Q: The target is the actin-like protein N-terminal domain-containing protein from an unclassified Asticcacaulis.

Target sequence: MPSEPVYSRAVITIDSHKAQITRLNHDSHHSHLIRASGKSTPQHNSDVRHVHEFFAAVCDDLTGLEQVLVTGGHSGLSEFRHYVTSHRPALVNRIVGYETVNDPTEGQRVAFGRAYFDKIRDGLVP

Starting minibinder: PYEEVLRLKEKYKDDPEKSASFQIAYNRMMRDVAAEVEARGGVSEEAQSRIFSNFFRRFARLLAN

A model of the two together, with the target as the first chain:
Amino acid sequence: MPSEPVYSRAVITIDSHKAQITRLNHDSHHSHLIRASGKSTPQHNSDVRHVHEFFAAVCDDLTGLEQVLVTGGHSGLSEFRHYVTSHRPALVNRIVGYETVNDPTEGQRVAFGRAYFDKIRDGLVP
Amino acid sequence: PYEEVLRLKEKYKDDPEKSASFQIAYNRMMRDVAAEVEARGGVSEEAQSRIFSNFFRRFARLLAN
């Protein structure tokens, strides 16, 4: 059987409710969705725990990737960045950037990611 | 100069790679504005000119590569 494509890079679009994760190389891509749990509890702390469990699931999915680009709105990027720096230091060095991109389609996410990773390779993005 | 930024956004809106390059440069410009506000409490006319020049230079470099 022919082997499945192997992806070392991903671009994600994330907020507190969902993450669209697009793995890609120069020729192909594959996307999937991780959603935060739809169930809530009446307790005050449940929203924070829910979001952290969701972010943990996203970070687990990103394990093993060489380069990750995180996109989203300002608050979603800030919350995820804070979670990663506080709880996932091994992932910090794999995330090549946090970039504001407003509600991208899969095609827009792929194009943005390819452009961004190419510019990092060429030394054009810090 | 802001009118030219908007013109470039519109000019490339249907080209995914060039739109991506625009967005990368635009995001950096917005971070530069935020840093200036944090450091100085606002954006002087001189700082505006510098920030726009940096945007145009960066976008041109991204388009060339």

All structures and effects on binding discussed here are computed, not measured.

What does F56W do? The binder's F56, in helix 3, has no steady contact with the target.

A: It underperforms in silico, so the starting design remains the current lead. The variant cannot be placed on the target with confidence. Contacts do not explain this, though the larger ring may disturb the binder's own packing.

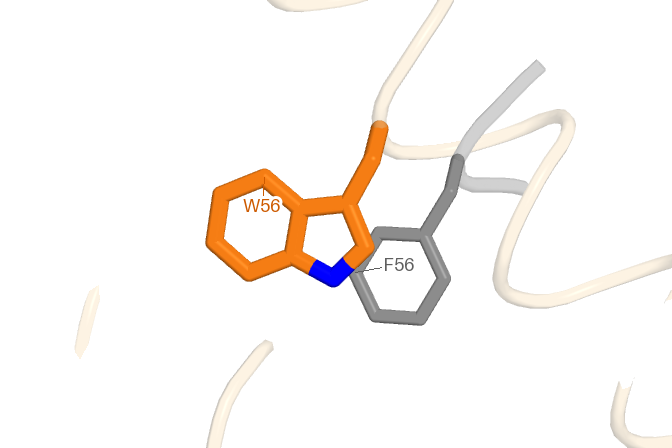
Close-up of F56W, with the old side chain gray and the new one orange; target residues, blue in these views, are too distant to be drawn here. Each close-up shows one of several predicted models, with close polar atoms joined by dashes; only those that persist from model to model count as bonds in the text.

Q: The binder's R28, in helix 2, only grazes the target's P126. What happens with R28M?

A: The modelled interface improves greatly, and this variant becomes the current lead. M28 rests against V125 and P126 at the target's C-terminal end. Both side chains are nonpolar, so a flexible hydrophobic methionine probably suits them better than a charged arginine.

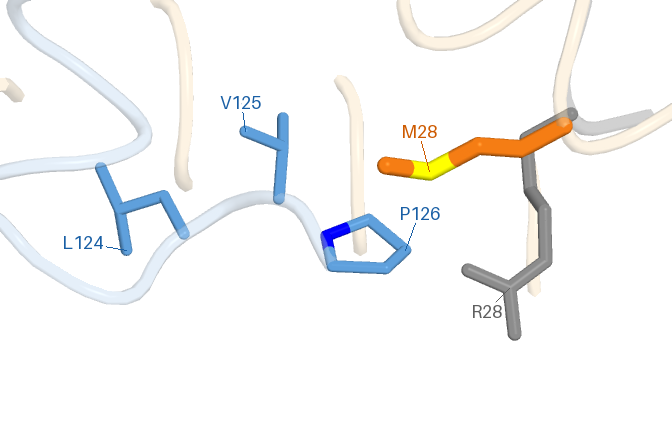
R28M beside the target's L124, V125 and P126.

Q: N27, in the same helix, hydrogen-bonds to the target's E99 and to the backbone of T100, and also lies against T100. How does N27Y fare?

A: It is expected to be a much weaker binder and is dropped. No reliable bound arrangement emerges. A small amide can both donate and accept hydrogen bonds along this target strand, and tyrosine is probably too long and bulky to reproduce that geometry.

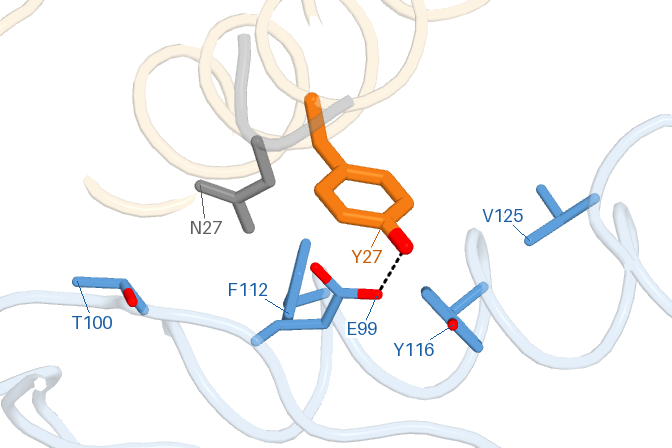
N27Y with the target's E99, T100, F112, Y116 and V125.

Q: And A20H? The binder's A20, also in helix 2, sits against the target's F112.

A: That substitution is predicted to destabilize the complex severely, so alanine stays. The model finds no convincing placement for the variant. The likely reason is that a methyl group fits close to the target helix, where an imidazole ring lacks room.

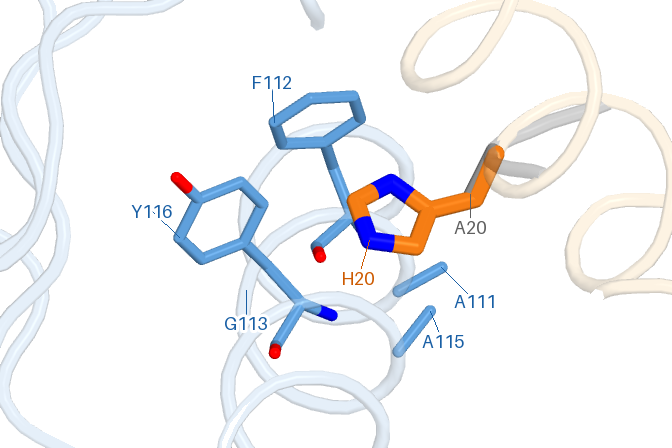
A20H laid onto the earlier design's pose, near the target's A111, F112, A115 and Y116.

Q: I24, in binder helix 2, touches the target's F112, Y116 and V125. What comes of I24Y?

A: The variant underperforms by a wide margin in silico and is set aside. Its position on the target is uncertain. Tyrosine brings a rigid ring and a polar hydroxyl, which this hydrophobic patch may be unable to accommodate.

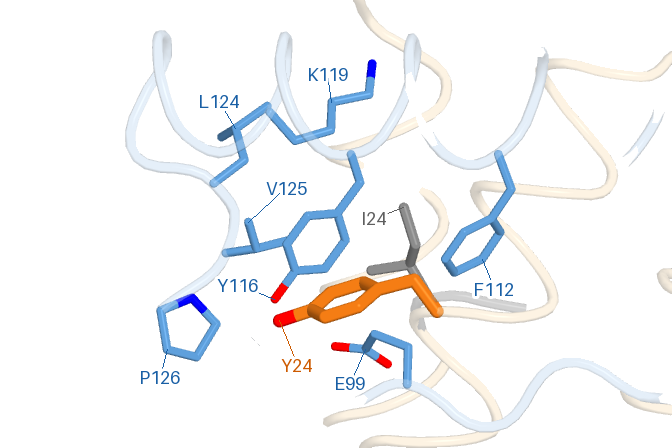
I24Y superimposed on the earlier design's pose, with target residues including F112, Y116 and V125.

Q: The current lead's M28 contacts the target's V125 and P126. What does M28L change?

A: The modelled interface deteriorates, and methionine is kept. L28 makes no lasting contact with the target. Hydrophobicity alone seems insufficient here, since the shorter, branched leucine probably lacks the reach to meet the target's tail.

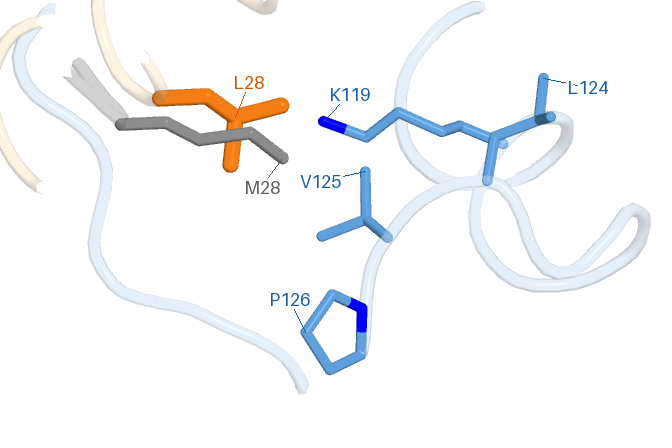
M28L with the target's K119, L124, V125 and P126.

Q: In binder helix 3, L62 lies against the target's K119 and L124, and its backbone hydrogen-bonds to K119. What about L62F?

A: It is predicted to stabilize the complex greatly, making R28M + L62F the current lead. F62 contacts K119, L124 and V125, without the backbone hydrogen bond. Elsewhere, the binder's S21 gains a hydrogen bond to K119 and its I24 reaches the target's A115 and K119, while M28 loses V125. The broad ring plausibly covers the lysine's hydrocarbon stem and the adjacent loop better, helping helix 2 settle as well.

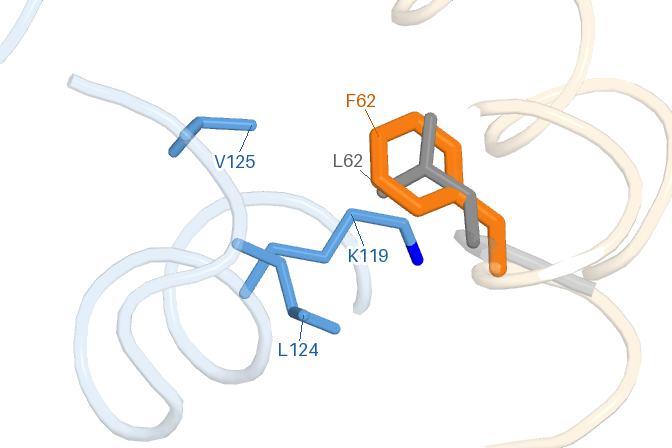
L62F next to the target's K119, L124 and V125.

Q: So S21, in binder helix 2, now hydrogen-bonds to the target's K119. What is the effect of S21D?

A: This variant outperforms the current lead in silico and replaces it, carrying S21D + R28M + L62F. D21 forms a salt bridge with K119, while the binder's N65 loses its contact with the target's L124. Pairing a carboxylate with the lysine's positive charge probably outweighs that loss.

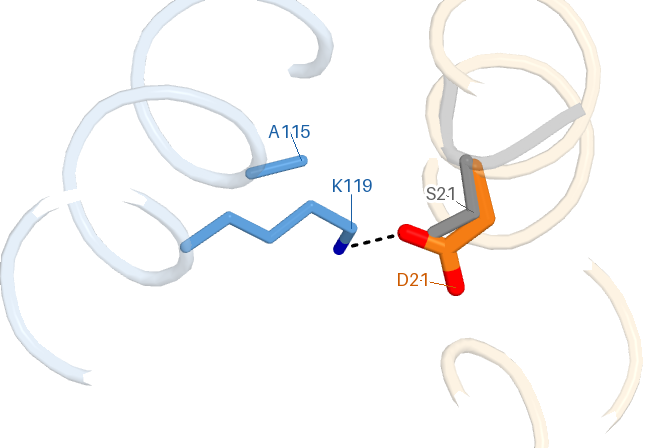
S21D with the target's A115 and K119.

Q: The binder's A20 still rests on the target's F112. How does A20V compare?

A: The modelled interface deteriorates sharply, so A20 is retained. V20 still touches F112, and the binder's N65 regains L124, but I24 loses the target's A115 and N27 no longer lies against T100. Together with the histidine result, this suggests that even modest extra bulk here pushes helix 2 out of position.

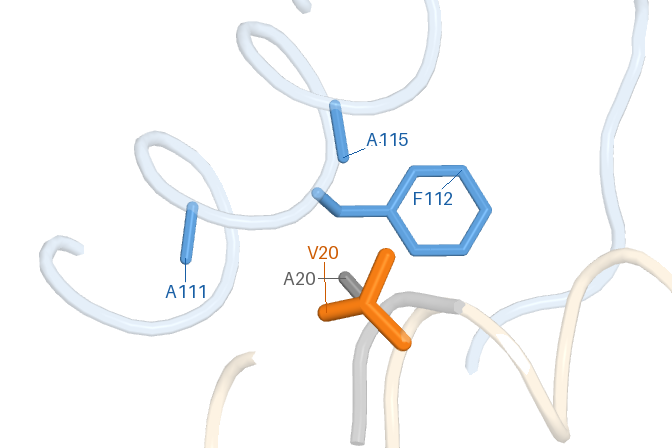
A20V beside the target's A111, F112 and A115.

Q: The binder's I24 now contacts the target's F112, A115, Y116 and K119. What follows from I24M?

A: A far weaker binder is expected, and isoleucine stays. M24 keeps A115, Y116 and K119 but trades F112 for V125. The binder's F62 and N65 also pick up the target's V125 and L124, respectively. These additions apparently cannot replace the fit of a compact, branched side chain against F112.

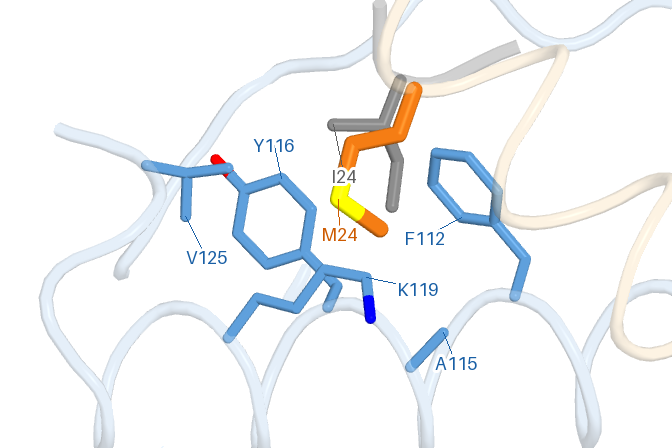
I24M among the target's F112, A115, Y116, K119 and V125.

Q: In the current lead, F62 sits against the target's K119 and L124. What does F62W do?

A: Predicted binding is essentially unchanged, and the current lead keeps phenylalanine. W62 touches the same target residues. The site seems to tolerate a larger aromatic ring without gaining anything from it.

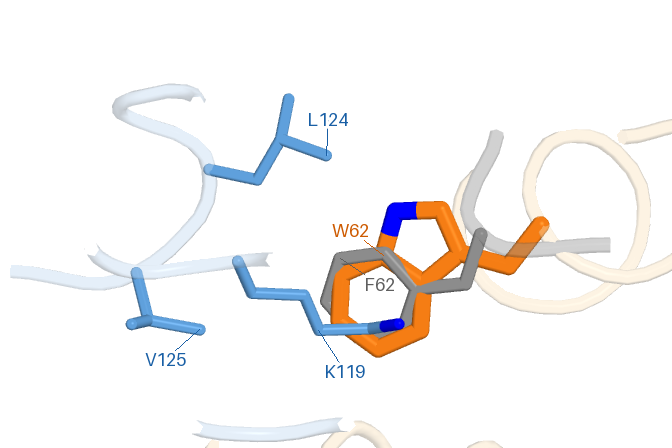
F62W with the target's K119, L124 and V125.

Q: R31, in binder helix 2, forms a salt bridge with the target's E99. What happens with R31I?

A: It is predicted to destabilize the complex greatly and is not carried forward. The binder adopts a different pose, with I31 against the target's Q108 and F112. Isoleucine cannot pair with glutamate, so the shift suggests that the salt bridge helps set the binder's orientation.

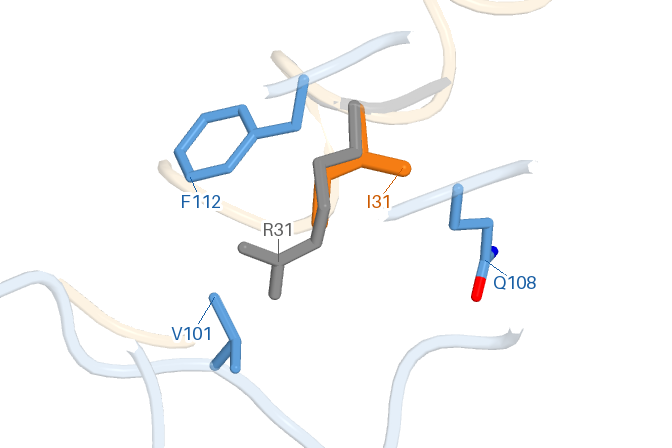
R31I with the old binder laid onto the new pose, near the target's V101, Q108 and F112.

Q: What about I24Y in the current lead, where I24 touches the target's F112, A115, Y116 and K119?

A: It again underperforms heavily in silico, leaving I24 in place. As before, no dependable binding pose emerges. The same result in both backgrounds points to a poor fit for tyrosine at the site itself.

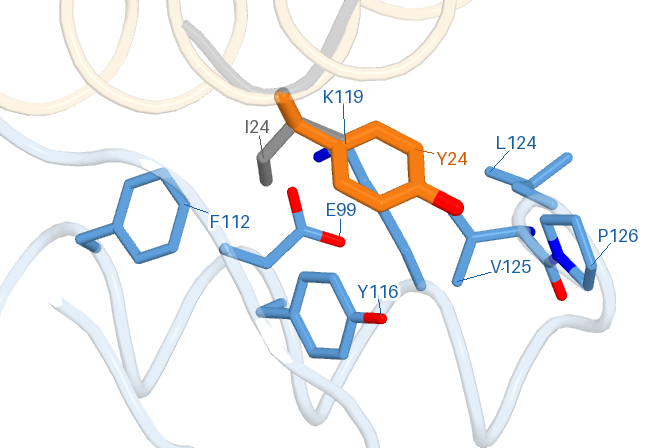
I24Y overlaid on the earlier design's pose, with target residues including F112, Y116 and K119.

Q: F62L restores the binder's original leucine where F62 contacts the target's K119 and L124. How does that fare?

A: The reversion is expected to be a much weaker binder and is discarded. L62 touches only K119, and the binder's I24 loses its own contact with that lysine, although M28 regains the target's V125 and N65 regains L124. This supports the inference that the aromatic ring matters even with D21 present.

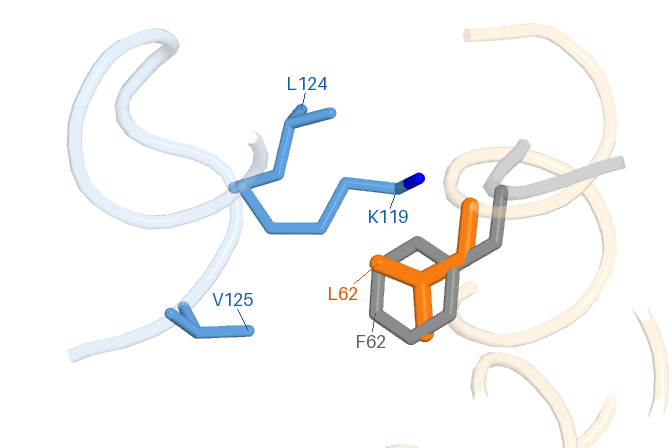
F62L beside the target's K119, L124 and V125.

Q: And F62D, which replaces that same ring against K119 and L124 with an acid?

A: The modelled interface deteriorates markedly, so F62 remains. D62 makes a salt bridge with K119 but leaves L124. The binder's A20 gains the target's A111, and M28 gains V125 and P126. However, the binder's Q23 loses a hydrogen bond to the target's T100 backbone, and N27 stops resting on T100. A charge pair here seems a poor replacement for aromatic packing, even though one with the same lysine helps at position 21.

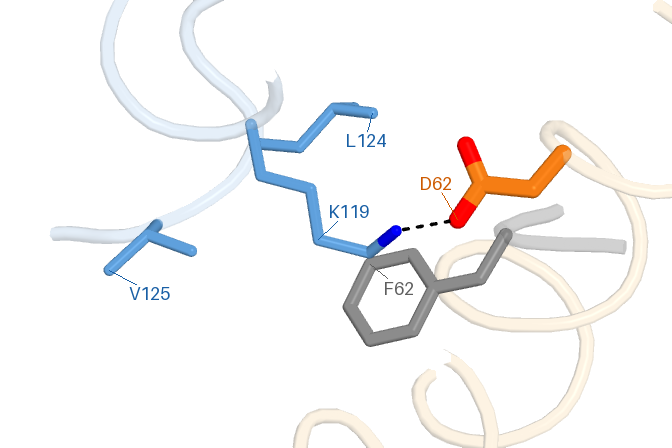
F62D near the target's K119, L124 and V125.

Q: What does R31H do, given the salt bridge from the binder's R31 to the target's E99?

A: In silico, it underperforms by a large margin, and arginine is kept. H31 still reaches E99, but through a hydrogen bond alone. Histidine is shorter and mostly neutral, so this result and R31I both suggest a need for arginine's charge and length.

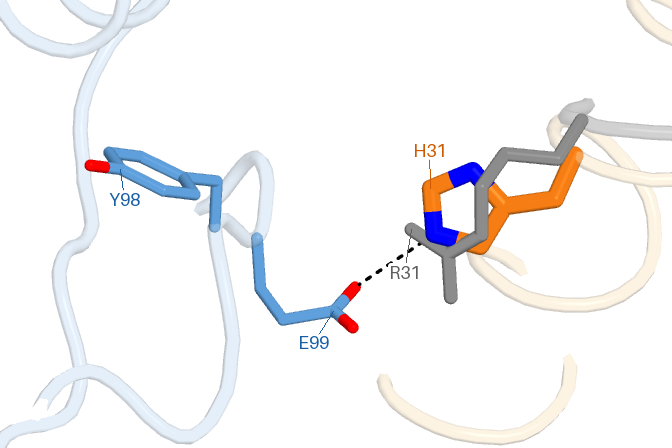
R31H with the target's Y98 and E99.

Q: Which design comes out best overall?

A: The one carrying S21D + R28M + L62F. It is expected to be a far stronger binder than the starting design, and its interface is predicted with confidence.

Final sequence: PYEEVLRLKEKYKDDPEKSADFQIAYNMMMRDVAAEVEARGGVSEEAQSRIFSNFFRRFARFLAN

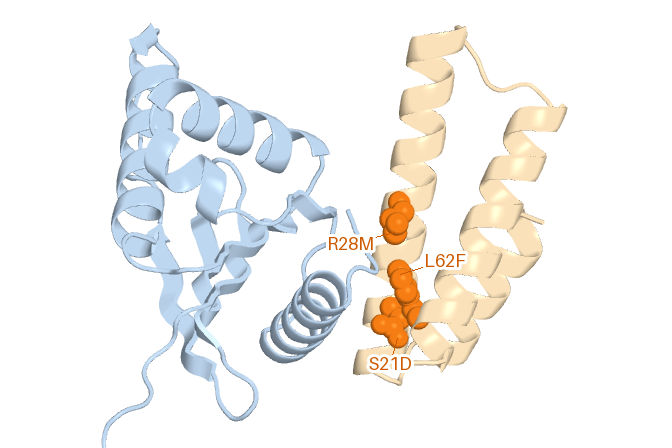
The whole final complex, with the target pale blue, the binder pale orange and the side chains changed by S21D + R28M + L62F as orange spheres.

Q: What does this target want from a binder?

A: The predictions favor a close hydrophobic fit against the target helix bearing F112, A115, Y116 and K119. That calls for a tiny alanine at binder position 20 and a compact isoleucine at 24. Position 62 favors an aromatic ring against the target's K119 and L124, with phenylalanine and tryptophan about equal. Methionine is preferred at 28, although its contacts with the target's tail are not steady in the final model, leaving its role there uncertain.

Around that core, the predictions favor matched polar partners: an acid at binder position 21 for the target's K119, arginine at 31 for E99, and asparagine at 27 for E99 and the T100 backbone. The binder's Q23 also meets T100 and F112, and its R61 touches L124, but no variant tests either.

The models argue against extra bulk at 20, tyrosine at 24 or 27, methionine at 24, leucine at 28, leucine or aspartate at 62, and giving up the salt bridge at 31. They also disfavor tryptophan at 56, even though that position lies outside the modelled contacts.